# Editing a nanobody against immunity protein Imm1

The target was the immunity protein Imm1 from Blastococcus haudaquaticus, or possibly one domain of it. The site was a surface of strands and adjoining loops, mixing hydrophobic side chains with polar and charged ones. The binder was a 112-residue nanobody, numbered here sequentially rather than by an antibody scheme.

Target sequence: MKASDSVRRSLDSYFARHDLDAAIEVLSAAEEDGNLELKISNRAAGSASVTVLVAPFEDDRYGIYIFIGEDQSPIEIEGPLNIGRAECRPALEDLADVMDSVLAGEVYEEFDEDGDFVACGIWDPERSDDESDGVRRRMFKAWT

Starting nanobody: EVQLVESGGGLVQAGGSLRLSCVASGITSRREFQAWYRQPPGNERDWVATIVGDFKRYADSVKGRFTVSRDNAKNTLYLQMNSLEPEDTATYYCWDFTNNIWGQGTLVTVSS

Here is the predicted structure of the unmutated complex.
Amino acid sequence: MKASDSVRRSLDSYFARHDLDAAIEVLSAAEEDGNLELKISNRAAGSASVTVLVAPFEDDRYGIYIFIGEDQSPIEIEGPLNIGRAECRPALEDLADVMDSVLAGEVYEEFDEDGDFVACGIWDPERSDDESDGVRRRMFKAWT
Amino acid sequence: EVQLVESGGGLVQAGGSLRLSCVASGITSRREFQAWYRQPPGNERDWVATIVGDFKRYADSVKGRFTVSRDNAKNTLYLQMNSLEPEDTATYYCWDFTNNIWGQGTLVTVSS
């Protein structure tokens, strides 16, 4: 089973469970040679579109890259591609956890004063305001 | 130790072409996430192109004019830049996402 097939099935199941089939617009989809690219948006203003890329590696591993909006610095989930290893399921659970954060609007980007990327990731609501003055943070709205 | 070195920059007239190279040392991975960025004089660093697996992504401003590619045998990332415009003037940087390493840049100047 290709990792791209597993990721696609996992996303389809995820959207069905969240009753999002009608609220989602697939902006583009491409799949070739085990690679997958899906660009998905929510119709709500101020929410981020999501691009999910799946790319197999030589060593029976794969990467899942999640781009938020037009951001070029993804969230990466790595997992083994070895069929018959139990570790494939944890990567798909990690993908669902990232999607939960995207749907809740708990994803951010940070840039320095010069506009250079500093960080991107899942926002922890317990996070303090002790970021330096040189960092700009962008938060996305929840999907509805 | 992982290092990235860009080359191929220079002065070119509008409408011309350049090919940038980014040679990596100490990197053994292939088909990874690698990208080109550029920083125009006095401006922010802007994304140009990304290659990951078999997919190539481009900023709207360069689509149809620029092509990203790589040669795994030479551990080299390329950016072919055609139909250059003065607005393409910038220092161009390569980025290896897996190692979070940037090169030191190569200057491209496009004169009218």
């Amino acid at each position: 089973m290709k990792a791209s097939d597993s990721v696609r099935r996992s996303l389809d199941s995820y959207f069905a469970r969240h009753d999002l089939d009608a609220a989602i617009e697939v902006l583009s989809a491409a799949e070739e040679d085990g690679n997958l690219e899906l660009k998905i948006s929510n119709r709500a203003a101020g929410s981020a579109s999501v691009t999910v890329l799946v790319a197999p590696f030589e060593d029976d591993r794969y990467g899942i890259y999640i781009f938020i909006g037009e951001d070029q610095s993804p969230i990466e989930i790595e997992g083994p591609l070895n069929i018959g290893r139990a570790e494939c399921r944890p990567a798909l659970e990690d993908l669902a956890d990232v999607m939960d954060s995207v749907l809740a609007g708990e994803v951010y980007e940070e840039f320095d004063e010069d506009g250079d990327f500093v960080a991107c990731g899942i926002w922890d609501p317990e996070r303090s305001d002790d970021e330096s003055d040189g960092v700009r943070r962008r938060m996305f709205k929840a999907w509805t | 130790e992982v290092q990235l070195v860009e080359s191929g920059g220079g002065l070119v007239q509008a409408g011309g072409s350049l090919r940038l190279s980014c040679v990596a040392s100490g990197i053994t991975s292939r088909r990874e996430f690698q990208a080109w960025y550029r920083q125009p004089p006095g401006n922010e660093r802007d994304w140009v192109a990304t290659i990951v697996g078999d997919f190539k992504r481009y900023a709207d401003s360069v689509k149809g004019r620029f092509t990203v590619s790589r040669d795994n045998a030479k551990n080299t990332l390329y950016l072919q830049m055609n139909s250059l415009e003065p607005e393409d003037t910038a220092t161009y940087y390569c980025w290896d996402f897996t190692n979070n390493i940037w090169g030191q840049g190569t200057l491209v100047t496009v004169s009218s």

Every structure and binding outcome below came from a prediction model, and none was measured.

At the start, the nanobody's Phe33, Val52 and Phe97 gathered around target Tyr65, while its Trp47 and Trp95 rested on target Gln72 and Ser73. Each trial was compared with the baseline, the best design up to that point.

## Trial 1: Q34M and F97Q

Binder Gln34, in CDR1, had no consistent contact, while Phe97, in CDR3, lay against target Tyr65, Pro74 and Glu76. After Q34M and F97Q, the binder likely bound more loosely, and both were dropped. The model could not place the variant reliably. Losing an aromatic ring beside a tyrosine and a proline is a plausible cause, but the edits were not tested separately.

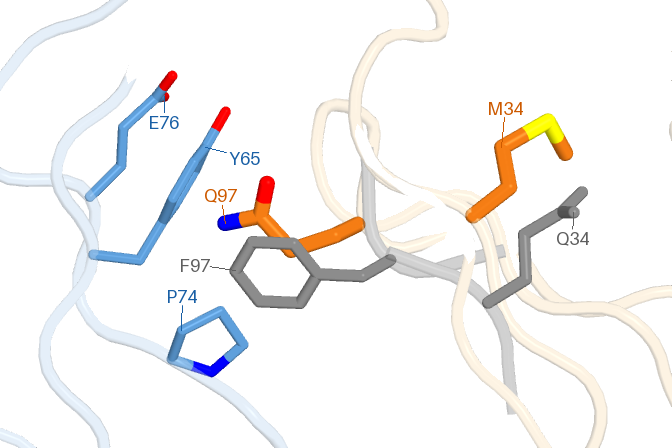
F97Q, from the Q34M and F97Q pair, near target Tyr65, Pro74 and Glu76, with the old side chain gray, the new one orange and target residues blue. The close-ups each come from a single predicted structure, whose polar contacts are dashed; the text follows the consensus of the predictions, so the two can differ.

## Trial 2: R57Y

R57Y replaced a CDR2 arginine that leaned on target Phe67. The predicted effect was a looser hold, so Arg57 stayed. No dependable pose emerged. Tyrosine can pair with phenylalanine, but perhaps this spot needed arginine's flexible reach or positive charge.

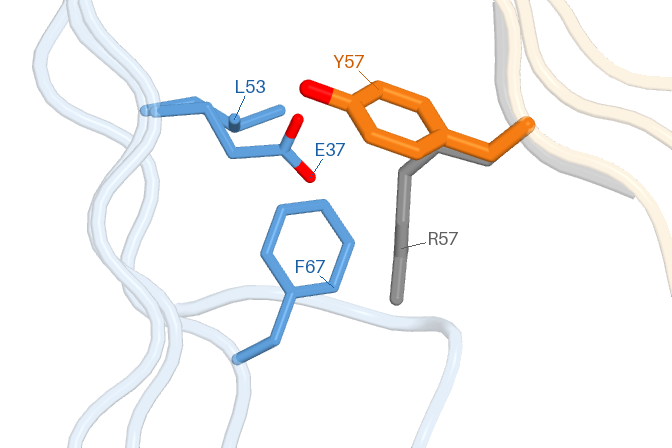
R57Y, overlaid on the earlier pose, near target Glu37, Leu53 and Phe67.

## Trial 3: R31Q and R57S

Binder Arg31, in CDR1, had no regular partner, and Arg57 still touched target Phe67. After R31Q and R57S, the binder was predicted to hold on far more loosely than the baseline, which was retained. Its position on the target became uncertain. Serine is probably too short to reach Phe67, although R31Q may have shared in the loss.

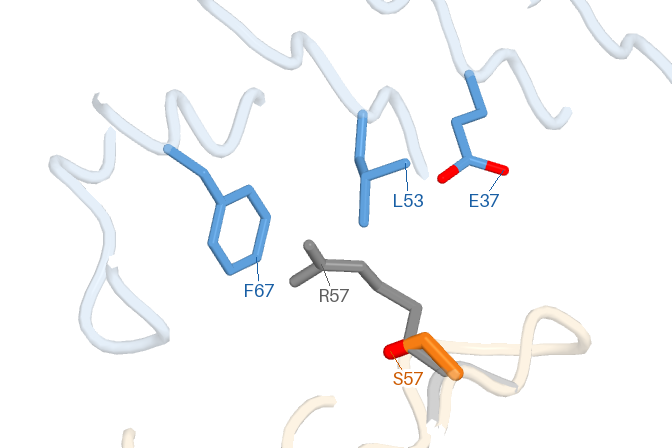
R57S, overlaid on the earlier pose, near target Glu37, Leu53 and Phe67.

## Trial 4: D54L

Binder Asp54, in CDR2, hydrogen-bonded to target Asn35 but sat near the like charge of target Asp33. The model suggested that D54L enhanced recognition, and this became the baseline.

The pose shifted. Leu54 settled against target Pro56 and Phe57, with a main-chain hydrogen bond to Pro56. Binder Glu32 gained a salt bridge to target Arg61, while binder Phe55 lost touch with target Glu37. Relieving repulsion and covering a hydrophobic patch probably outweighed the lost bonds to Asn35.

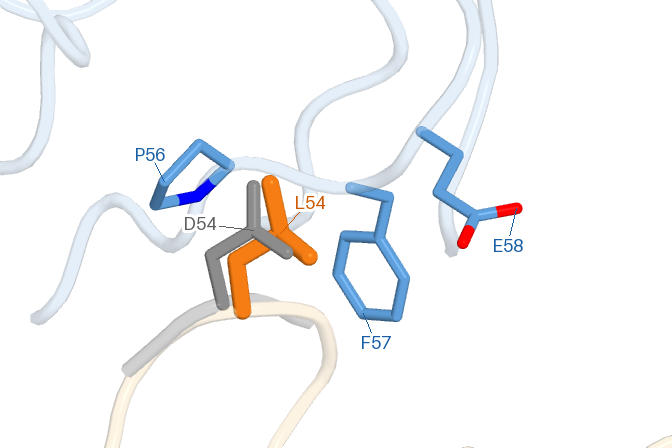
D54L near target Pro56, Phe57 and Glu58, with the old binder overlaid on the new pose.

## Trial 5: L54A and F55N

These CDR2 edits replaced Leu54, on target Pro56 and Phe57, and binder Phe55, on target Asn35 and Leu53. There was reason to expect weaker binding from the pair, and neither was kept. Ala54 only grazed Pro56, while Asn55 preserved its predecessor's contacts and added a hydrogen bond to Asn35. That bond apparently could not repay the hydrophobic surface lost across both positions.

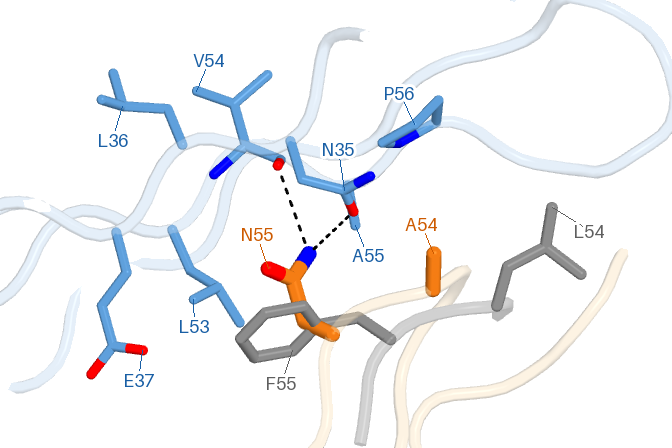
L54A and F55N near target Asn35, Glu37, Leu53 and Pro56.

## Trial 6: R30S and R57S

Binder Arg30, in CDR1, sat near the like-charged target Arg61. Binder Arg57 now formed a salt bridge with target Glu37 and a hydrogen bond with target Gln72. After R30S and R57S, the binder likely bound much more loosely, and the baseline stood. The model found no convincing arrangement. Any relief of repulsion was probably overwhelmed by losing Arg57's interactions, though neither edit was isolated.

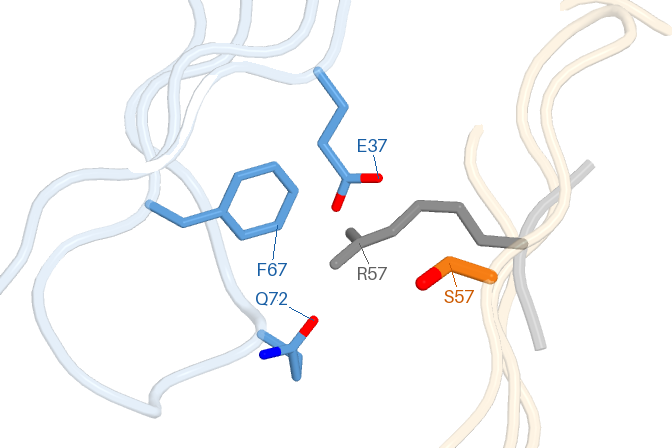
R57S near target Glu37, Phe67 and Gln72.

## Trial 7: L54H

L54H substituted histidine for the binder leucine lying on target Pro56 and Phe57. The computed hold was far looser, so leucine remained. The variant had no well-defined pose. A flat, polar imidazole presumably suited this nonpolar patch less well than a branched hydrocarbon.

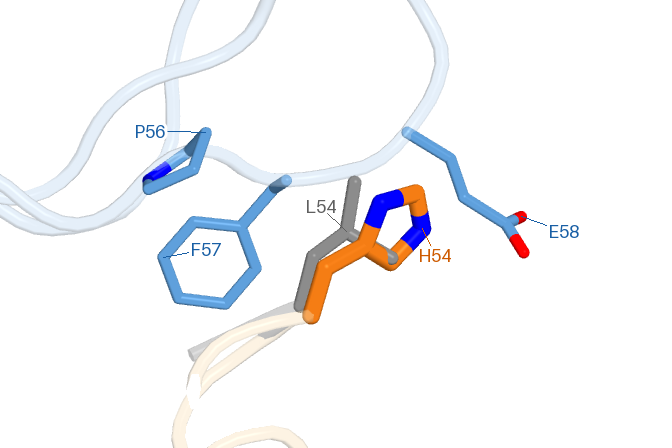
L54H, overlaid on the earlier pose, near target Pro56, Phe57 and Glu58.

## Trial 8: E32R

Binder Glu32, in CDR1, touched target Phe57 and was salt-bridged to target Arg61. After E32R, the modelled binder held on much more loosely than the baseline, and the edit was discarded. No trustworthy complex resulted. In this setting, reversing the charge probably turned attraction to Arg61 into repulsion.

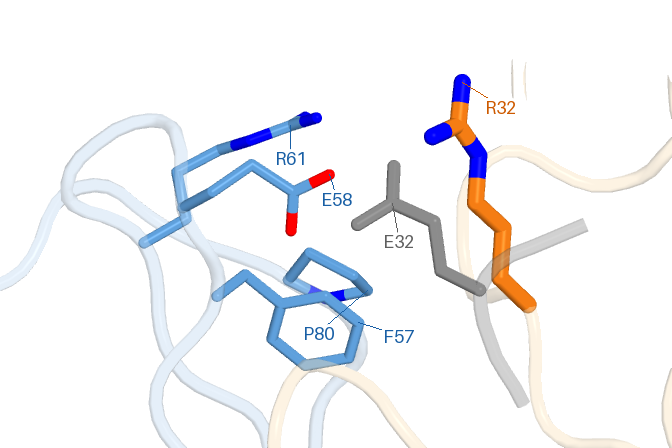
E32R near target Phe57, Glu58, Arg61 and Pro80.

## Trial 9: V52S

Binder Val52, in CDR2, nestled among target Ala55, Phe57 and Tyr65. The model suggested that V52S severely hindered recognition, so valine was retained. The binder could no longer be positioned with confidence. A small, polar serine would probably leave a gap and bring an unsatisfied hydroxyl into hydrophobic surroundings.

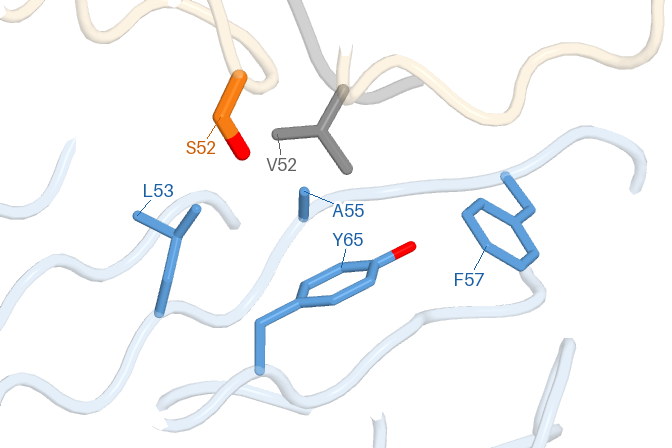
V52S near target Leu53, Ala55, Phe57 and Tyr65.

## Trial 10: F55Y

F55Y added a hydroxyl to the binder ring resting on target Asn35 and Leu53. There was reason to expect stronger binding, and the variant became the baseline. Tyr55 kept both contacts and also reached target Ser28 and Glu37, hydrogen-bonding to each. Tyrosine seemed to suit the boundary here, with its ring on nonpolar surface and its tip among polar partners.

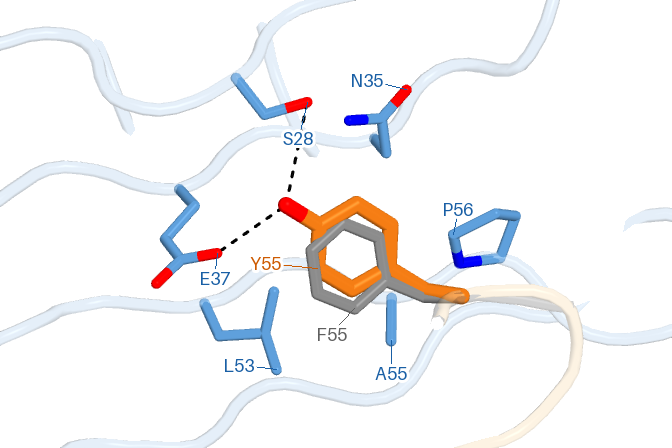
F55Y near target Ser28, Asn35, Glu37 and Leu53.

## Trial 11: V52I

Binder Val52 still sat against target Ala55, Phe57 and Tyr65. After V52I, the binder likely bound as before, and the baseline kept valine. Ile52 touched the same residues. Binder Arg31 gained a salt bridge to target Glu76 and contact with target Pro80, but binder Phe33 and Arg57 both slipped off target Phe67. Either branched hydrophobe apparently filled the space, with the surrounding changes roughly cancelling.

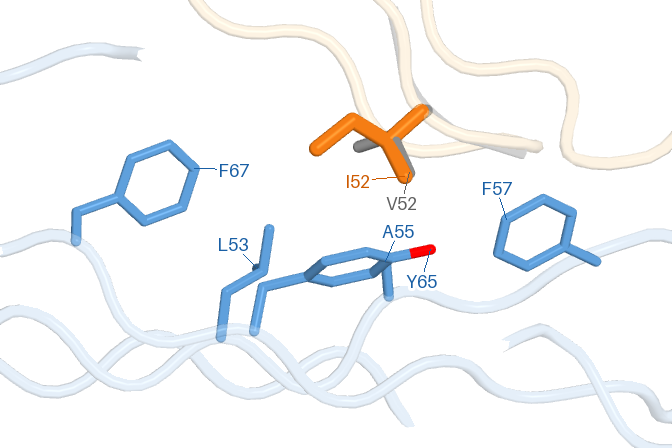
V52I near target Ala55, Phe57, Tyr65 and Phe67.

## Trial 12: G53W

G53W put the largest side chain in place of a CDR2 glycine that just brushed target Pro56 and Phe57. The predicted result was a far looser grip, and glycine stayed. The model did not settle on a pose. Tryptophan may have lacked room, or the loop may have needed a backbone shape favored by glycine.

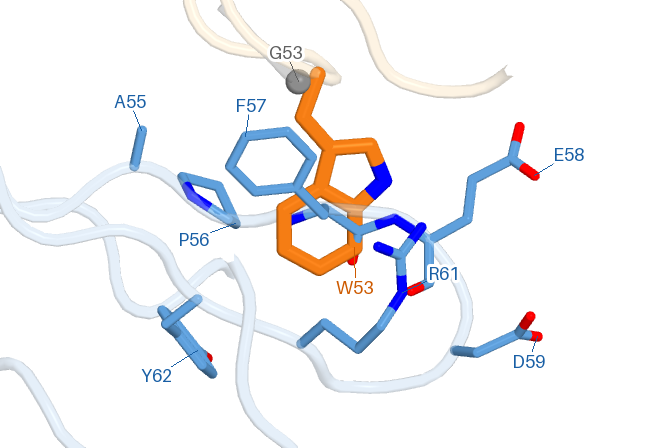
G53W, overlaid on the earlier pose, near target Pro56, Phe57, Glu58 and Arg61.

## Trial 13: R30E and T98Y

Binder Arg30 by now only skimmed target Pro80, and Thr98, in CDR3, made no lasting contact. After R30E and T98Y, the binder was predicted to hold on more tightly than the baseline, and both were carried forward.

Glu30 made a hydrogen bond, involving backbone, with target Arg61. Tyr98 lay against target Glu76 and hydrogen-bonded to it and to target Tyr65. Binder Arg31 gained contact with target Pro80 and Leu81, and framework Glu44 with target Asp116. Meanwhile, binder Glu32 lost its Arg61 salt bridge and its close fit against target Phe57. An acid near Arg61 and a longer reach from CDR3 could each have helped, and the credit cannot be divided.

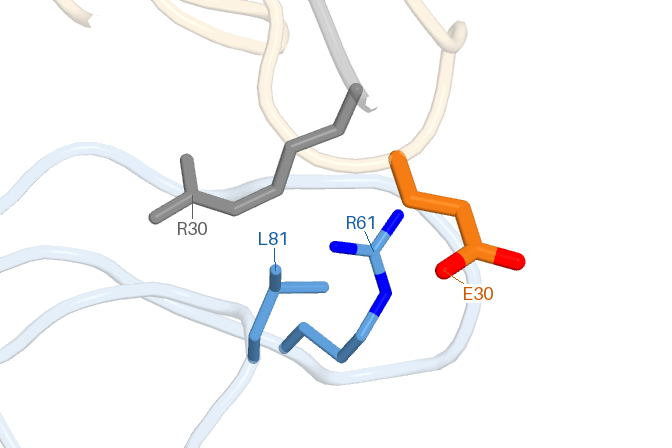
R30E near target Arg61 and Leu81, with the old binder overlaid on the new pose.

## Trial 14: R31Y

Binder Arg31 now stretched across target Pro80 and Leu81. The model suggested that R31Y made little difference to recognition, so arginine remained. Tyr31 covered the same residues. This contact probably relied on nonpolar surface, which either arginine's stem or a ring could supply.

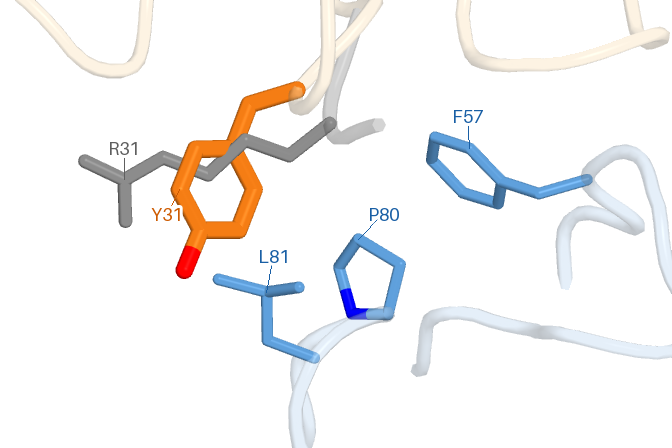
R31Y near target Phe57, Pro80 and Leu81.

## Trial 15: E32R

E32R was tried again, with binder Glu32 now making only glancing contact with target Phe57. Binding was expected to be neither stronger nor weaker, and the edit was not adopted. Arg32 formed a salt bridge with target Glu58, while binder Glu30 lost its bond to target Arg61.

The contrast with trial 8 probably reflected context. Glu32 no longer had a salt bridge to lose, so the same substitution merely traded one polar interaction for another.

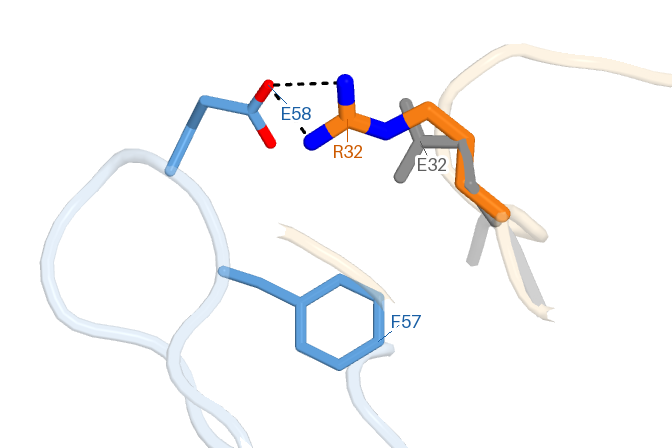
E32R near target Phe57 and Glu58.

## Trial 16: R57F

Binder Arg57 lay against target Phe67, salt-bridged to target Glu37 and hydrogen-bonded to target Gln72. After R57F, the binder likely bound far more loosely, and arginine was kept. Phe57 of the binder made only faint contact with target Leu53, Phe67 and Gln72. Binder Tyr55 also pulled away from target Glu37, and Trp95 from target Ser73. Arginine's combination of length, charge and hydrogen bonding seemed to support its neighbors as well.

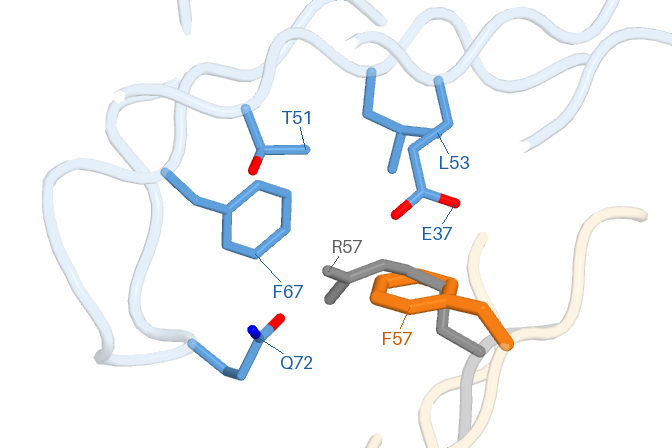
R57F near target Glu37, Leu53, Phe67 and Gln72.

## The final design

The best design came from trial 13 and carried R30E, D54L, F55Y and T98Y. It was predicted to bind far better than the starting nanobody, with a confidently modelled interface.

Final nanobody: EVQLVESGGGLVQAGGSLRLSCVASGITSEREFQAWYRQPPGNERDWVATIVGLYKRYADSVKGRFTVSRDNAKNTLYLQMNSLEPEDTATYYCWDFYNNIWGQGTLVTVSS

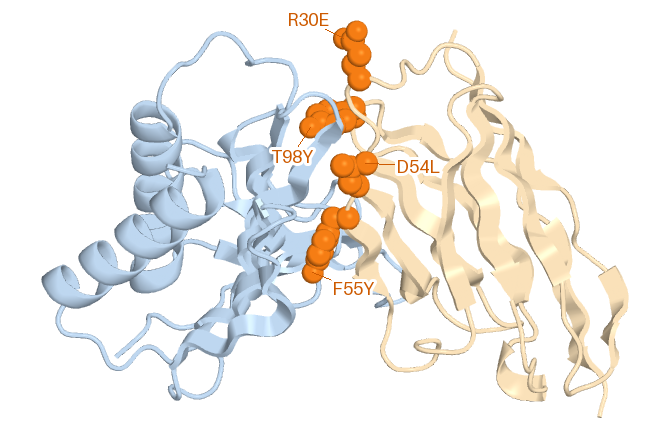
The whole final complex, with the target pale blue, the binder pale orange and side chains differing from the start as orange spheres.

## What this target wants

The predictions favored a hydrophobic center with polar partners around it. On the binder, that meant valine or isoleucine at 52 against target Ala55, Phe57 and Tyr65, and leucine at 54 on target Pro56 and Phe57. Tyrosine at 55 covered target Leu53 while bonding to Ser28 and Glu37. Arginine at 57 linked target Glu37, Phe67 and Gln72, and every variant lacking it fared worse.

Binder Phe33 and Phe97 supplied rings against target Tyr65 and Pro74, with Trp47 and Trp95 alongside, although none was tested alone. Glu30 and Tyr98 were favored as a pair. Position 31 accepted arginine or tyrosine, and position 32 tolerated either charge once its salt bridge to target Arg61 was gone.

The models argued against serine at 52, aspartate or histidine at 54, tryptophan in place of Gly53, and shrinking 54 and 55 together. They also disfavored reversing a charge engaged in a salt bridge, so a residue's current partners were worth checking before each edit.